Side Chains at the Interface: A Minibinder for a Hemerythrin-like Protein

The starting design is a 69-residue minibinder that lays two helices against a helical face of its target, a hemerythrin-like domain-containing protein from Methanobacterium. All structures and binding outcomes here are computed, not measured.

Target sequence: MAELFNMLKQDHQEVTDMLEQAIESKDPSQFPKVKKMLDVHMEGEEKFFYPILRNKDKEGMLEAYEEHKVGKKLISEISDTESGNETCIPKIKVLKDVLEHHIEEEESEIFDEAREVLNDQQEQKIVQQFEELKSQKM

Starting binder: MSRRRFSRSRLAGMSFPERIRYLRRFRRELLAALGPDDPTANRLIERYIRAYAAEQGMPFDDIAALVAQ

Predicted complex (target, then binder):
């Protein structure tokens, strides 16, 4: 169980650190890399992680998908904003805010729910699926 | 740093007036980024308001009215 949760936490930390660096430096030049990391991370969660919890917490999983949808919309808006435009960093700030709310819920409530339903074999399969996805898309 | 920044840094320590000001700013900034009529943005804002109302033991409409000001 620890391997999956540690992997997800590391992705969360890396993305939020890169967003914070862009905000502090007022330099969004690394945002295409952040977009790629987030797109792959969210795809993996939607395909491999959230489905295992759908029967236990259907409402929570639907809300997580909605939060991902807001994140994807913000990512698209930021990607369509010229890096020198004065609204670019403000949009990155909103994205970071949405992601931090999402991550807090995921690393607390959703991880607790996953601990109740996953065994070691299921956990290892999900980790392998994430690794294969990252290898293909990153 | 191994700390969870979001869980300890801002929302957990906010007073009621601070949290309302935060939600007002969040709503304003999200709608500015995605559009005032974006249904997905508005659903997320409502979800955040509903969560805070539950945390406070208050009706959703009371928190929503404060955030809309």
């Amino acid at each position: 169980m620890a391997e999956l949760f540690n992997m997800l936490k590391q992705d969360h930390q890396e993305v939020t650190d890169m967003l914070e660096q862009a905000i502090e430096s007022k330099d969004p030049s690394q945002f295409p890399k952040v977009k790629k990391m987030l797109d792959v991370h969210m795809e993996g969660e939607e395909k491999f992680f959230y489905p295992i919890l759908r029967n236990k917490d259907k409402e929570g999983m639907l809300e997580a998908y909605e939060e991902h949808k807001v994140g994807k919309k913000l990512i698209s808006e930021i990607s369509d904003t010229e890096s020198g435009n004065e609204t670019c960093i403000p949009k990155i700030k909103v994205l970071k805010d949405v992601l931090e709310h999402h991550i807090e819920e995921e690393e607390s409530e959703i991880f607790d729910e996953a601990r109740e339903v996953l065994n070691d074999q299921q956990e290892q399969k999900i980790v392998q699926q994430f690794e294969e996805l990252k290898s293909q898309k990153m | 740093m191994s700390r969870r920044r979001f869980s300890r840094s801002r929302l957990a320590g906010m007073s009621f007036p601070e949290r309302i000001r935060y939600l007002r700013r969040f709503r304003r900034e999200l709608l500015a980024a995605l559009g005032p009529d974006d249904p997905t943005a508005n659903r997320l804002i409502e979800r955040y308001i509903r969560a805070y109302a539950a945390e406070q033991g208050m009706p959703f409409d009371d928190i929503a009215a404060l955030v809309a000001q």

From the binder's first helix, Phe26, Glu29, Leu30 and Leu34 cover a nonpolar patch formed by the target's Leu74, Val94 and Val98, while binder Tyr22 hydrogen-bonds to target Asp97. From the second helix, Leu44 meets target Val70 and Val98, and Tyr48 rests against target His101. Around the edge, binder Asp38 pairs with target Lys73, and binder Arg43 and Arg47 pair with target glutamates. Each mutant is built on the current lead, initially this design, and compared with it.

1. Carrying S9T/T40D, the binder is predicted to hold the target more strongly than the starting design does. Binder position 9, in a loop, has no lasting contact either way. In the second helix, Thr40 lies against target Lys69, Val70 and Lys73; Asp40 gives up the valine but forms salt bridges with the lysines. These probably outweigh its closeness to the like-charged target Glu66, although the substitutions are not tested separately. This mutant becomes the current lead, and both substitutions carry forward.

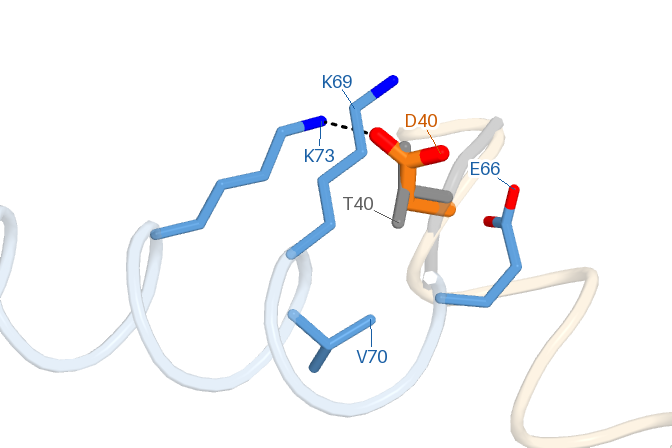
T40D beside target Glu66, Lys69, Val70 and Lys73, with the old side chain gray, the new one orange and target residues blue. Dashes in these pictures mark polar contacts in a single prediction; some don't hold up in repeat predictions, and the text doesn't count them.

2. Mutant L11D/L30A is classed as affinity-reducing in the prediction. Binder Leu30 covers target Leu74 and Val94, whereas alanine only grazes Val94. In the binder's loop, Asp11 keeps little of Leu11's contact with target His101. The binder repositions, plausibly because it has lost nonpolar surface at both sites.

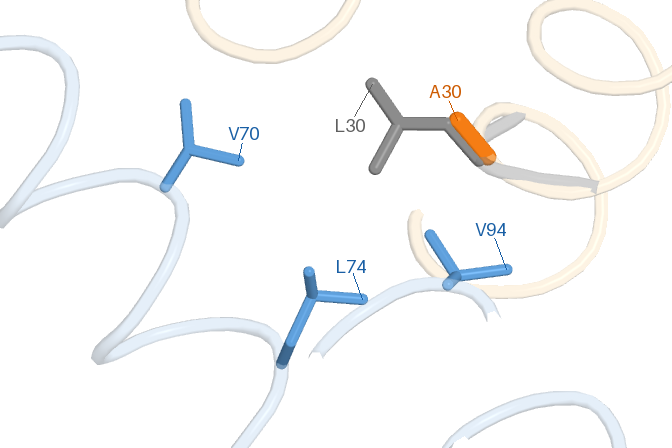
L30A with target Val70, Leu74 and Val94.

3. When you put R4D/F26W into the binder, predicted affinity falls. Binder Phe26 sits against target Val94, Asp97 and Val98, but the larger tryptophan only brushes Asp97 and Val98, suggesting a poor fit. Binder loop position 4 has no persistent contact before or after, though an added negative charge could also count against it on this acidic target.

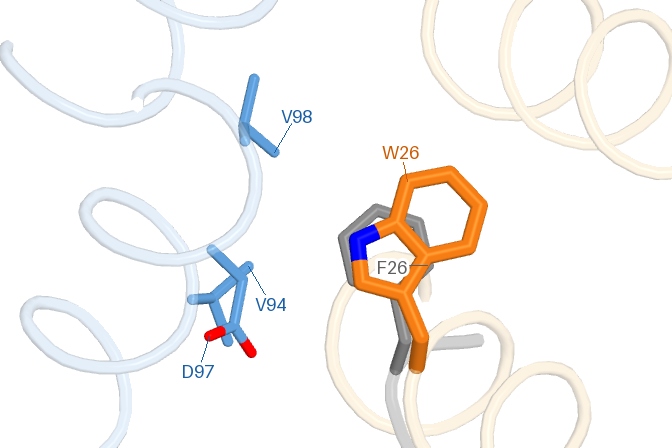
F26W with target Val94, Asp97 and Val98.

4. The bottom line on L30Y/L34F is much poorer predicted binding. Binder Tyr30 retains the leucine's partners, target Leu74 and Val94. Phe34 keeps target Leu74 but trades Lys73 for Glu77, Lys91 and Val94. The binder moves, and its Asp40 loses the salt bridge to target Lys69. The rings may be too bulky for the original seating.

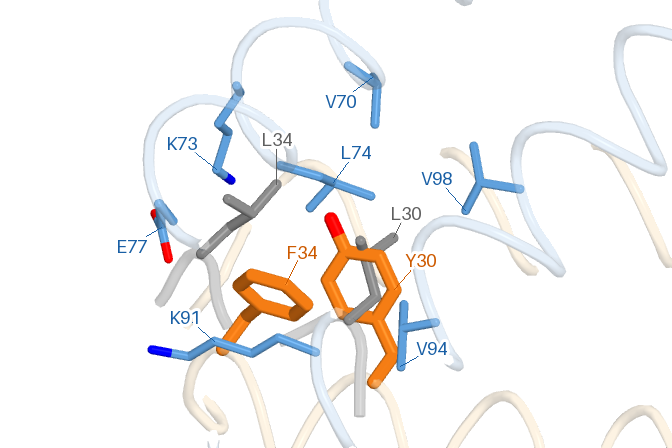
L30Y and L34F with target Val70, Lys73, Leu74, Glu77, Lys91, Val94 and Val98.

5. With D38S/D40E, the modelled interaction is weaker than that of the current lead. Serine drops the salt bridge from binder loop position 38 to target Lys73. Glu40 still touches Lys73 but lacks Asp40's bridges to it and to target Lys69. A new pairing of binder Arg8 with target Glu104 apparently cannot compensate.

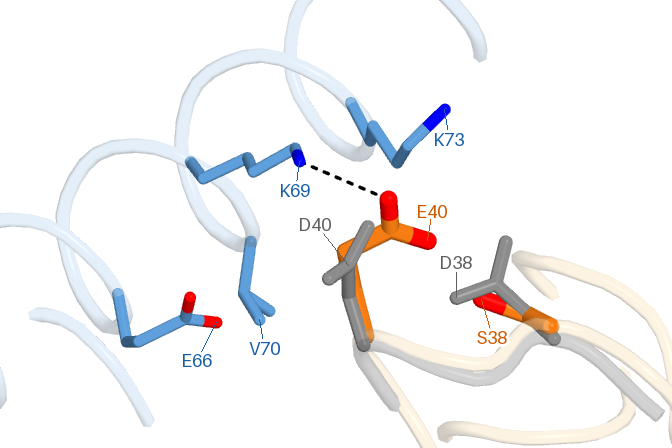
D38S and D40E with target Glu66, Lys69, Val70 and Lys73.

6. The prediction classes R4L/L34F as strongly affinity-reducing. No reliable binding arrangement emerges, so the new contacts cannot be read. Binder Arg4 has no regular partner in the current lead, while Leu34 lies against target Lys73 and Leu74, making position 34 the likelier cause.

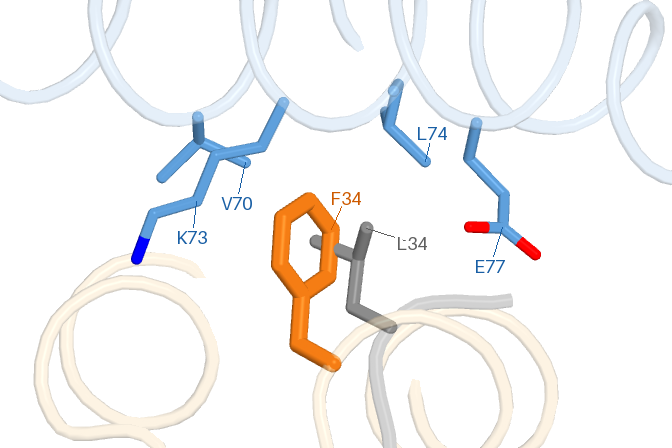
L34F with target Val70, Lys73, Leu74 and Glu77.

7. Put in D38E/D40Y, and predicted affinity holds about level. Binder Glu38 preserves the salt bridge to target Lys73 and also lies along its side chain. Tyr40 forfeits Asp40's salt bridges but rests against target Glu66, Lys69 and Lys73. Added surface contact and relief of the repulsion from Glu66 may balance the lost attraction. The current lead stays.

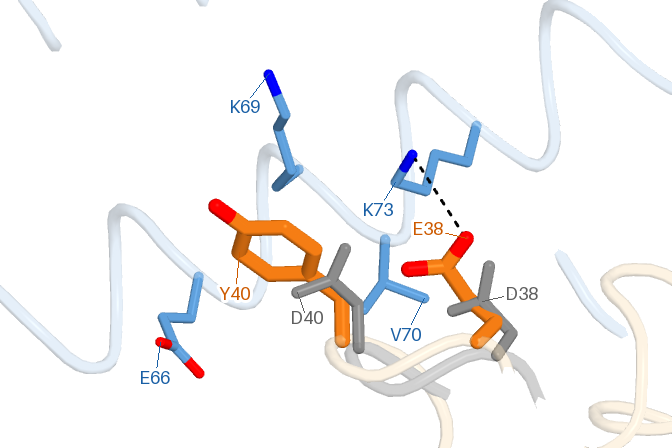
D38E and D40Y with target Glu66, Lys69, Val70 and Lys73.

8. For L34M/Y48S, the computed result is far poorer binding. Binder Met34 keeps target Lys73 and Leu74 and adds Val70, but Ser48 scarcely reaches target His101, which the tyrosine ring covers. The binder resettles, and its Tyr22 no longer lies against target Asp97. The missing ring is a plausible cause, though the methionine may share the blame.

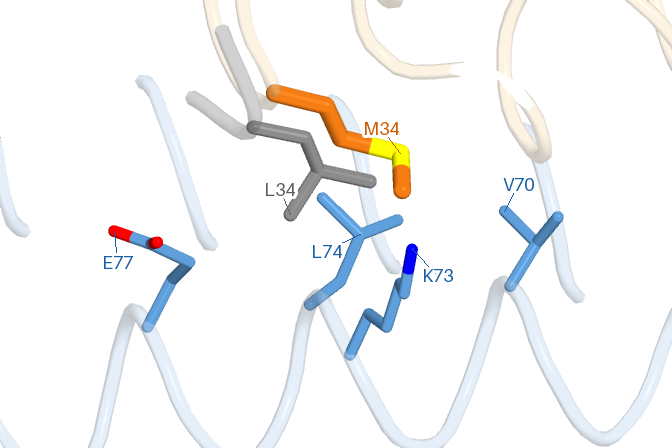
L34M with target Val70, Lys73, Leu74 and Glu77.

9. Carrying R4Q/L44Y, the binder is expected to interact more weakly than the current lead. Binder position 4 remains without a stable partner. Tyr44 keeps the leucine's contacts with target Val70 and Val98 and extends to Glu67. However, binder Tyr22 and Glu29 lose their close fit against target Asp97 and Val94, as though the ring props the first helix away.

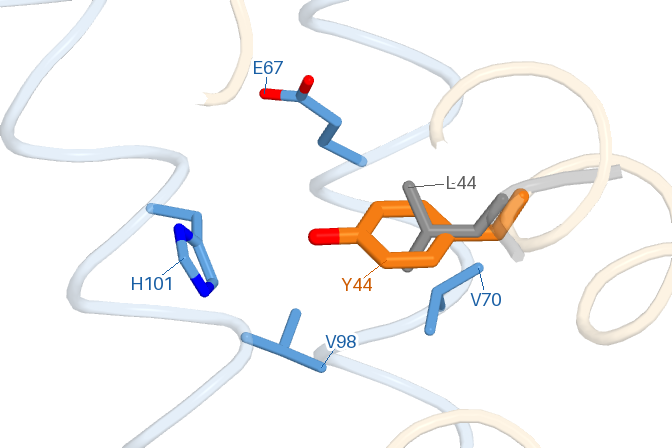
L44Y with target Glu67, Val70, Val98 and His101.

10. Mutant S7R/L11Q is predicted to be roughly affinity-neutral. In the binder's loop, Arg7 just reaches target Glu105, where serine has no partner, and Gln11 gives up Leu11's contact with target His101. The binder adjusts its position, gaining a salt bridge from its Arg25 to target Asp97 and a hydrogen bond from its Tyr48 to target Glu67. Leu11 thus seems replaceable, but neither substitution is kept.

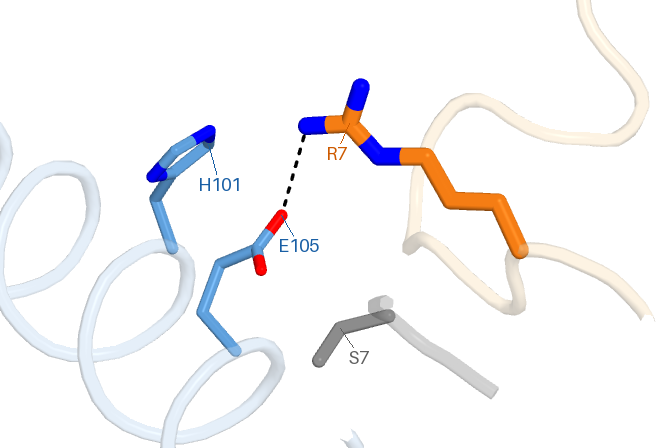
S7R with target His101 and Glu105, the old binder superimposed on the new arrangement.

11. When E29R/L34R goes into the binder, predicted affinity falls sharply. The model finds no convincing placement on the target. In the current lead, binder Glu29 touches target Val94 and Leu34 touches Lys73 and Leu74. Arginines would bring positive charge to a nonpolar patch bordered by lysines, a likely mismatch.

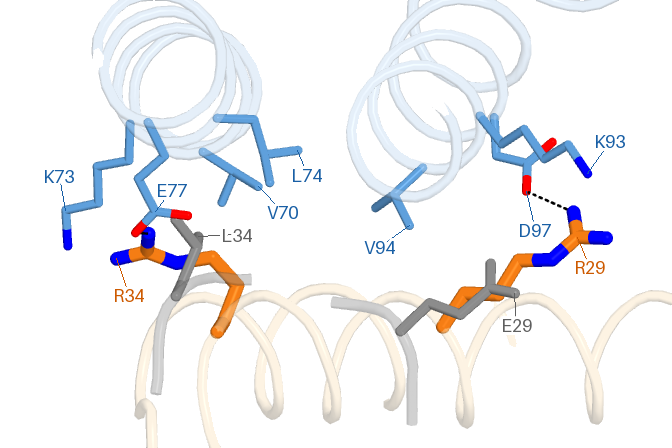
E29R and L34R with target Val70, Lys73, Leu74, Glu77, Lys93, Val94 and Asp97.

12. The bottom line on D40E/L44Y is much weaker modelled binding. Binder Glu40 bridges to target Lys73 but, unlike aspartate, not to Lys69. Tyr44 again adds target Glu67 to the leucine's partners, binder Tyr22 again loses its fit against target Asp97, and the binder is displaced. Each substitution has already appeared in a less severely affected mutant, so their costs may add.

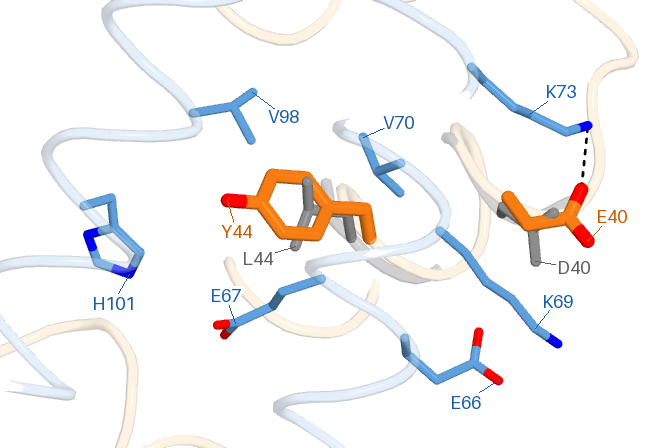
D40E and L44Y with target Glu66, Glu67, Lys69, Val70, Lys73, Val98 and His101.

13. With L30F/D40S, the predicted interaction is far weaker than that of the current lead. Binder Phe30 reaches target Val70 and Val98 as well as Leu74 and Val94, yet the binder moves and its Glu29 leaves Val94. Ser40 offers a hydrogen bond to target Lys73 in place of the salt bridges. Crowding and lost charge pairing could both contribute; touching more residues need not mean fitting better.

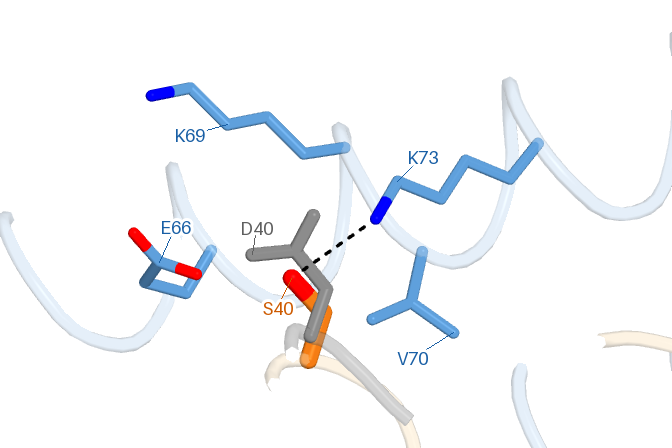
D40S with target Glu66, Lys69, Val70 and Lys73.

14. Mutant F26L/L44T is computed to be strongly affinity-reducing. Binder Leu26 keeps target Asp97 but loses the phenylalanine's hold on Val94 and Val98. Thr44 only skims target Val70 and no longer meets Val98. Stripping cover from these valines probably costs more than a new salt bridge between binder Arg25 and target Asp97 returns.

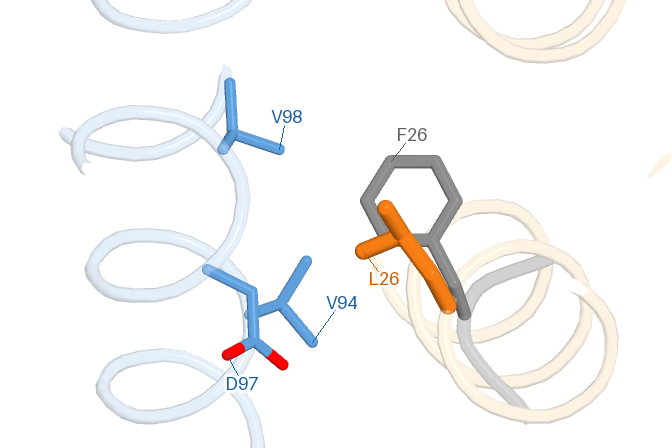
F26L with target Val94, Asp97 and Val98.

15. Introduce R5A/R24Q, and expected affinity is essentially unchanged. Alanine removes only a glancing contact between binder loop residue Arg5 and target Gln13. Position 24, in the binder's first helix, has no lasting partner as arginine or glutamine. Both appear peripheral, and the current lead is retained.

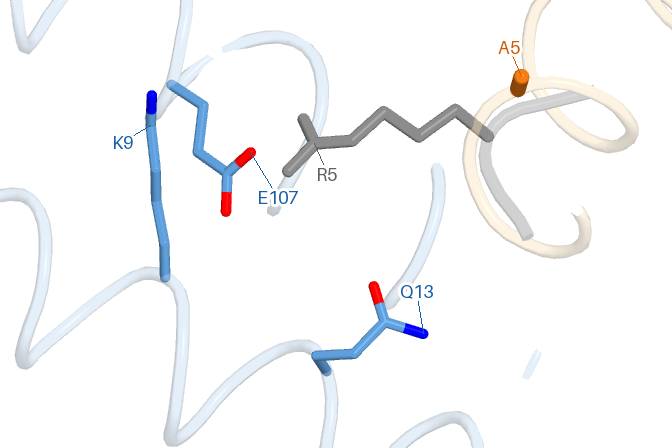
R5A with target Lys9, Gln13 and Glu107.

16. For L34Q/D38E, the result is far poorer predicted binding. The complex cannot be modelled with confidence. Binder Glu38 is tolerated in mutant 7, where it keeps the salt bridge to target Lys73, so suspicion falls on Gln34. Its polar amide would be a poor replacement for leucine against target Leu74.

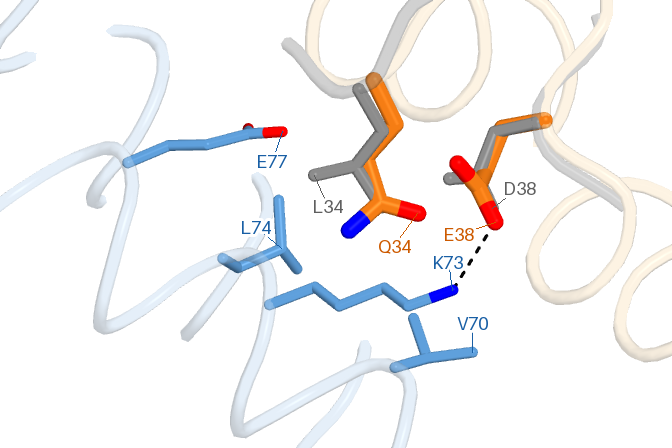
L34Q and D38E with target Val70, Lys73, Leu74 and Glu77.

17. Carrying D40Q/L44N, the binder forms a much weaker computed interaction than the current lead. Binder Gln40 touches target Lys69 and hydrogen-bonds to Lys73, but has no charge for salt bridges. Asn44 keeps target Val70 and loses Val98, and the binder changes its seating. Both charge pairing and nonpolar contact diminish, which likely explains the drop.

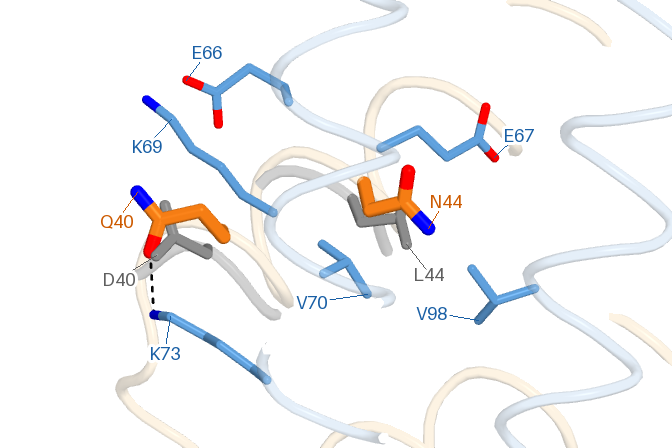
D40Q and L44N with target Glu66, Glu67, Lys69, Val70, Lys73 and Val98.

18. The prediction classes R4S/D40E as affinity-reducing. Binder Ser4 makes only a faint contact with target Glu109. Glu40 bridges to target Lys73 but again lacks aspartate's salt bridge to Lys69. The charge is unchanged, so the extra methylene may put the carboxylate in a less useful place, though losing binder Arg4 may also matter.

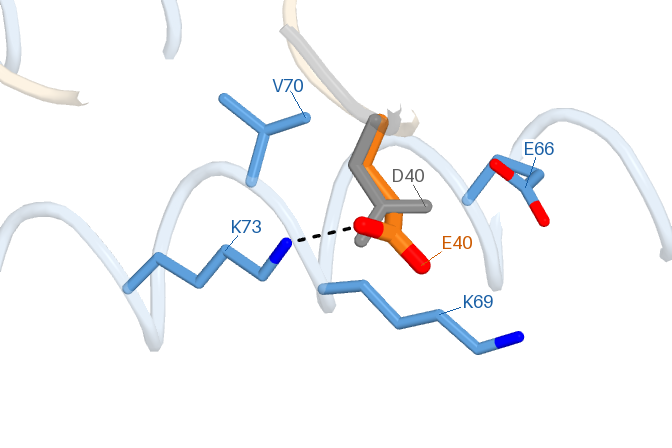
D40E with target Glu66, Lys69, Val70 and Lys73.

19. When you put Y22W/R25N into the binder, predicted affinity rises. In the binder's first helix, Trp22 lies against target Asp97 as tyrosine does, but lacks the hydrogen bond that Tyr22 makes to target His101 in the current lead. Position 25 has no persistent contact as arginine or asparagine. These contacts do not explain the gain, and neither substitution can be credited alone. This mutant becomes the current lead.

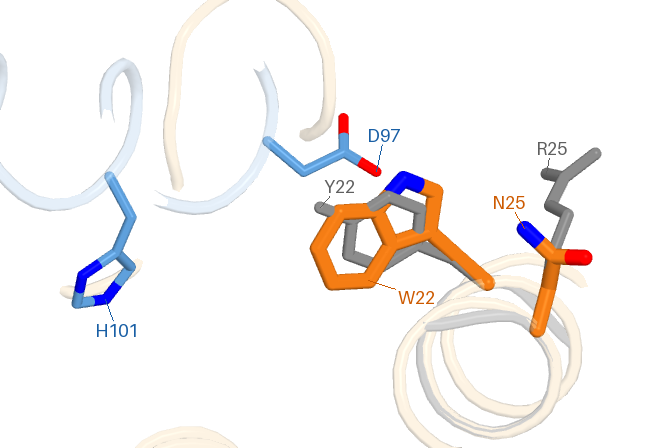
Y22W and R25N with target Asp97 and His101.

The best design overall is mutant 19, which carries S9T/Y22W/R25N/T40D. It is predicted to bind better than the starting design, and its interface is modelled with confidence.

Final binder: MSRRRFSRTRLAGMSFPERIRWLRNFRRELLAALGPDDPDANRLIERYIRAYAAEQGMPFDDIAALVAQ

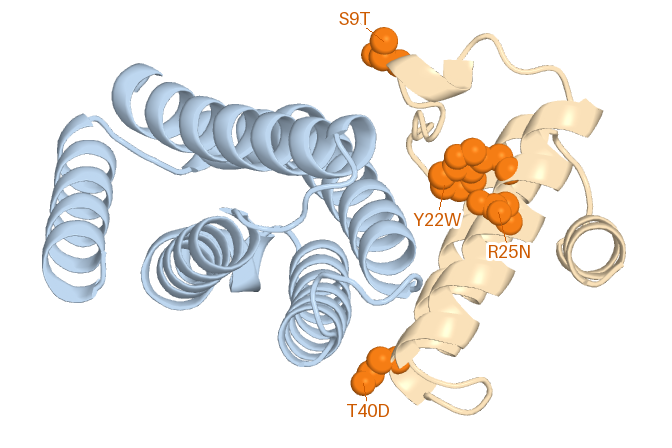
The whole final complex, with the target pale blue, the binder pale orange and the side chains that differ from the start as orange spheres.

For this target, the predictions favor a closely fitted nonpolar center. Binder Phe26, Leu30, Leu34 and Leu44 cover target Val70, Leu74, Val94 and Val98. Every mutant that alters one of them fares worse, whether the replacement is larger, smaller or polar, and all those altering Leu34 fare far worse, although a second substitution is always present. Aromatic rings flank this center in the final binder, with Trp22 against target Asp97 and Tyr48 against target His101.

At the rim, the predictions favor complementary charge. Target Lys69 and Lys73 suit acidic side chains at binder positions 38 and 40, with aspartate preferred to glutamate at 40; Glu38 with Tyr40 is a comparable alternative. Target Glu63, Glu66 and Glu67 pair with binder Arg43 and Arg47. In the final model, binder Arg4 also bridges to target Glu63 and Glu109, and binder Arg10 to target Glu100, while binder positions 5, 7, 11 and 24 appear more forgiving. The changes to avoid, on this computed evidence, are resizing the central side chains, putting polar groups among them, and giving up the lysine salt bridges without other contact in return.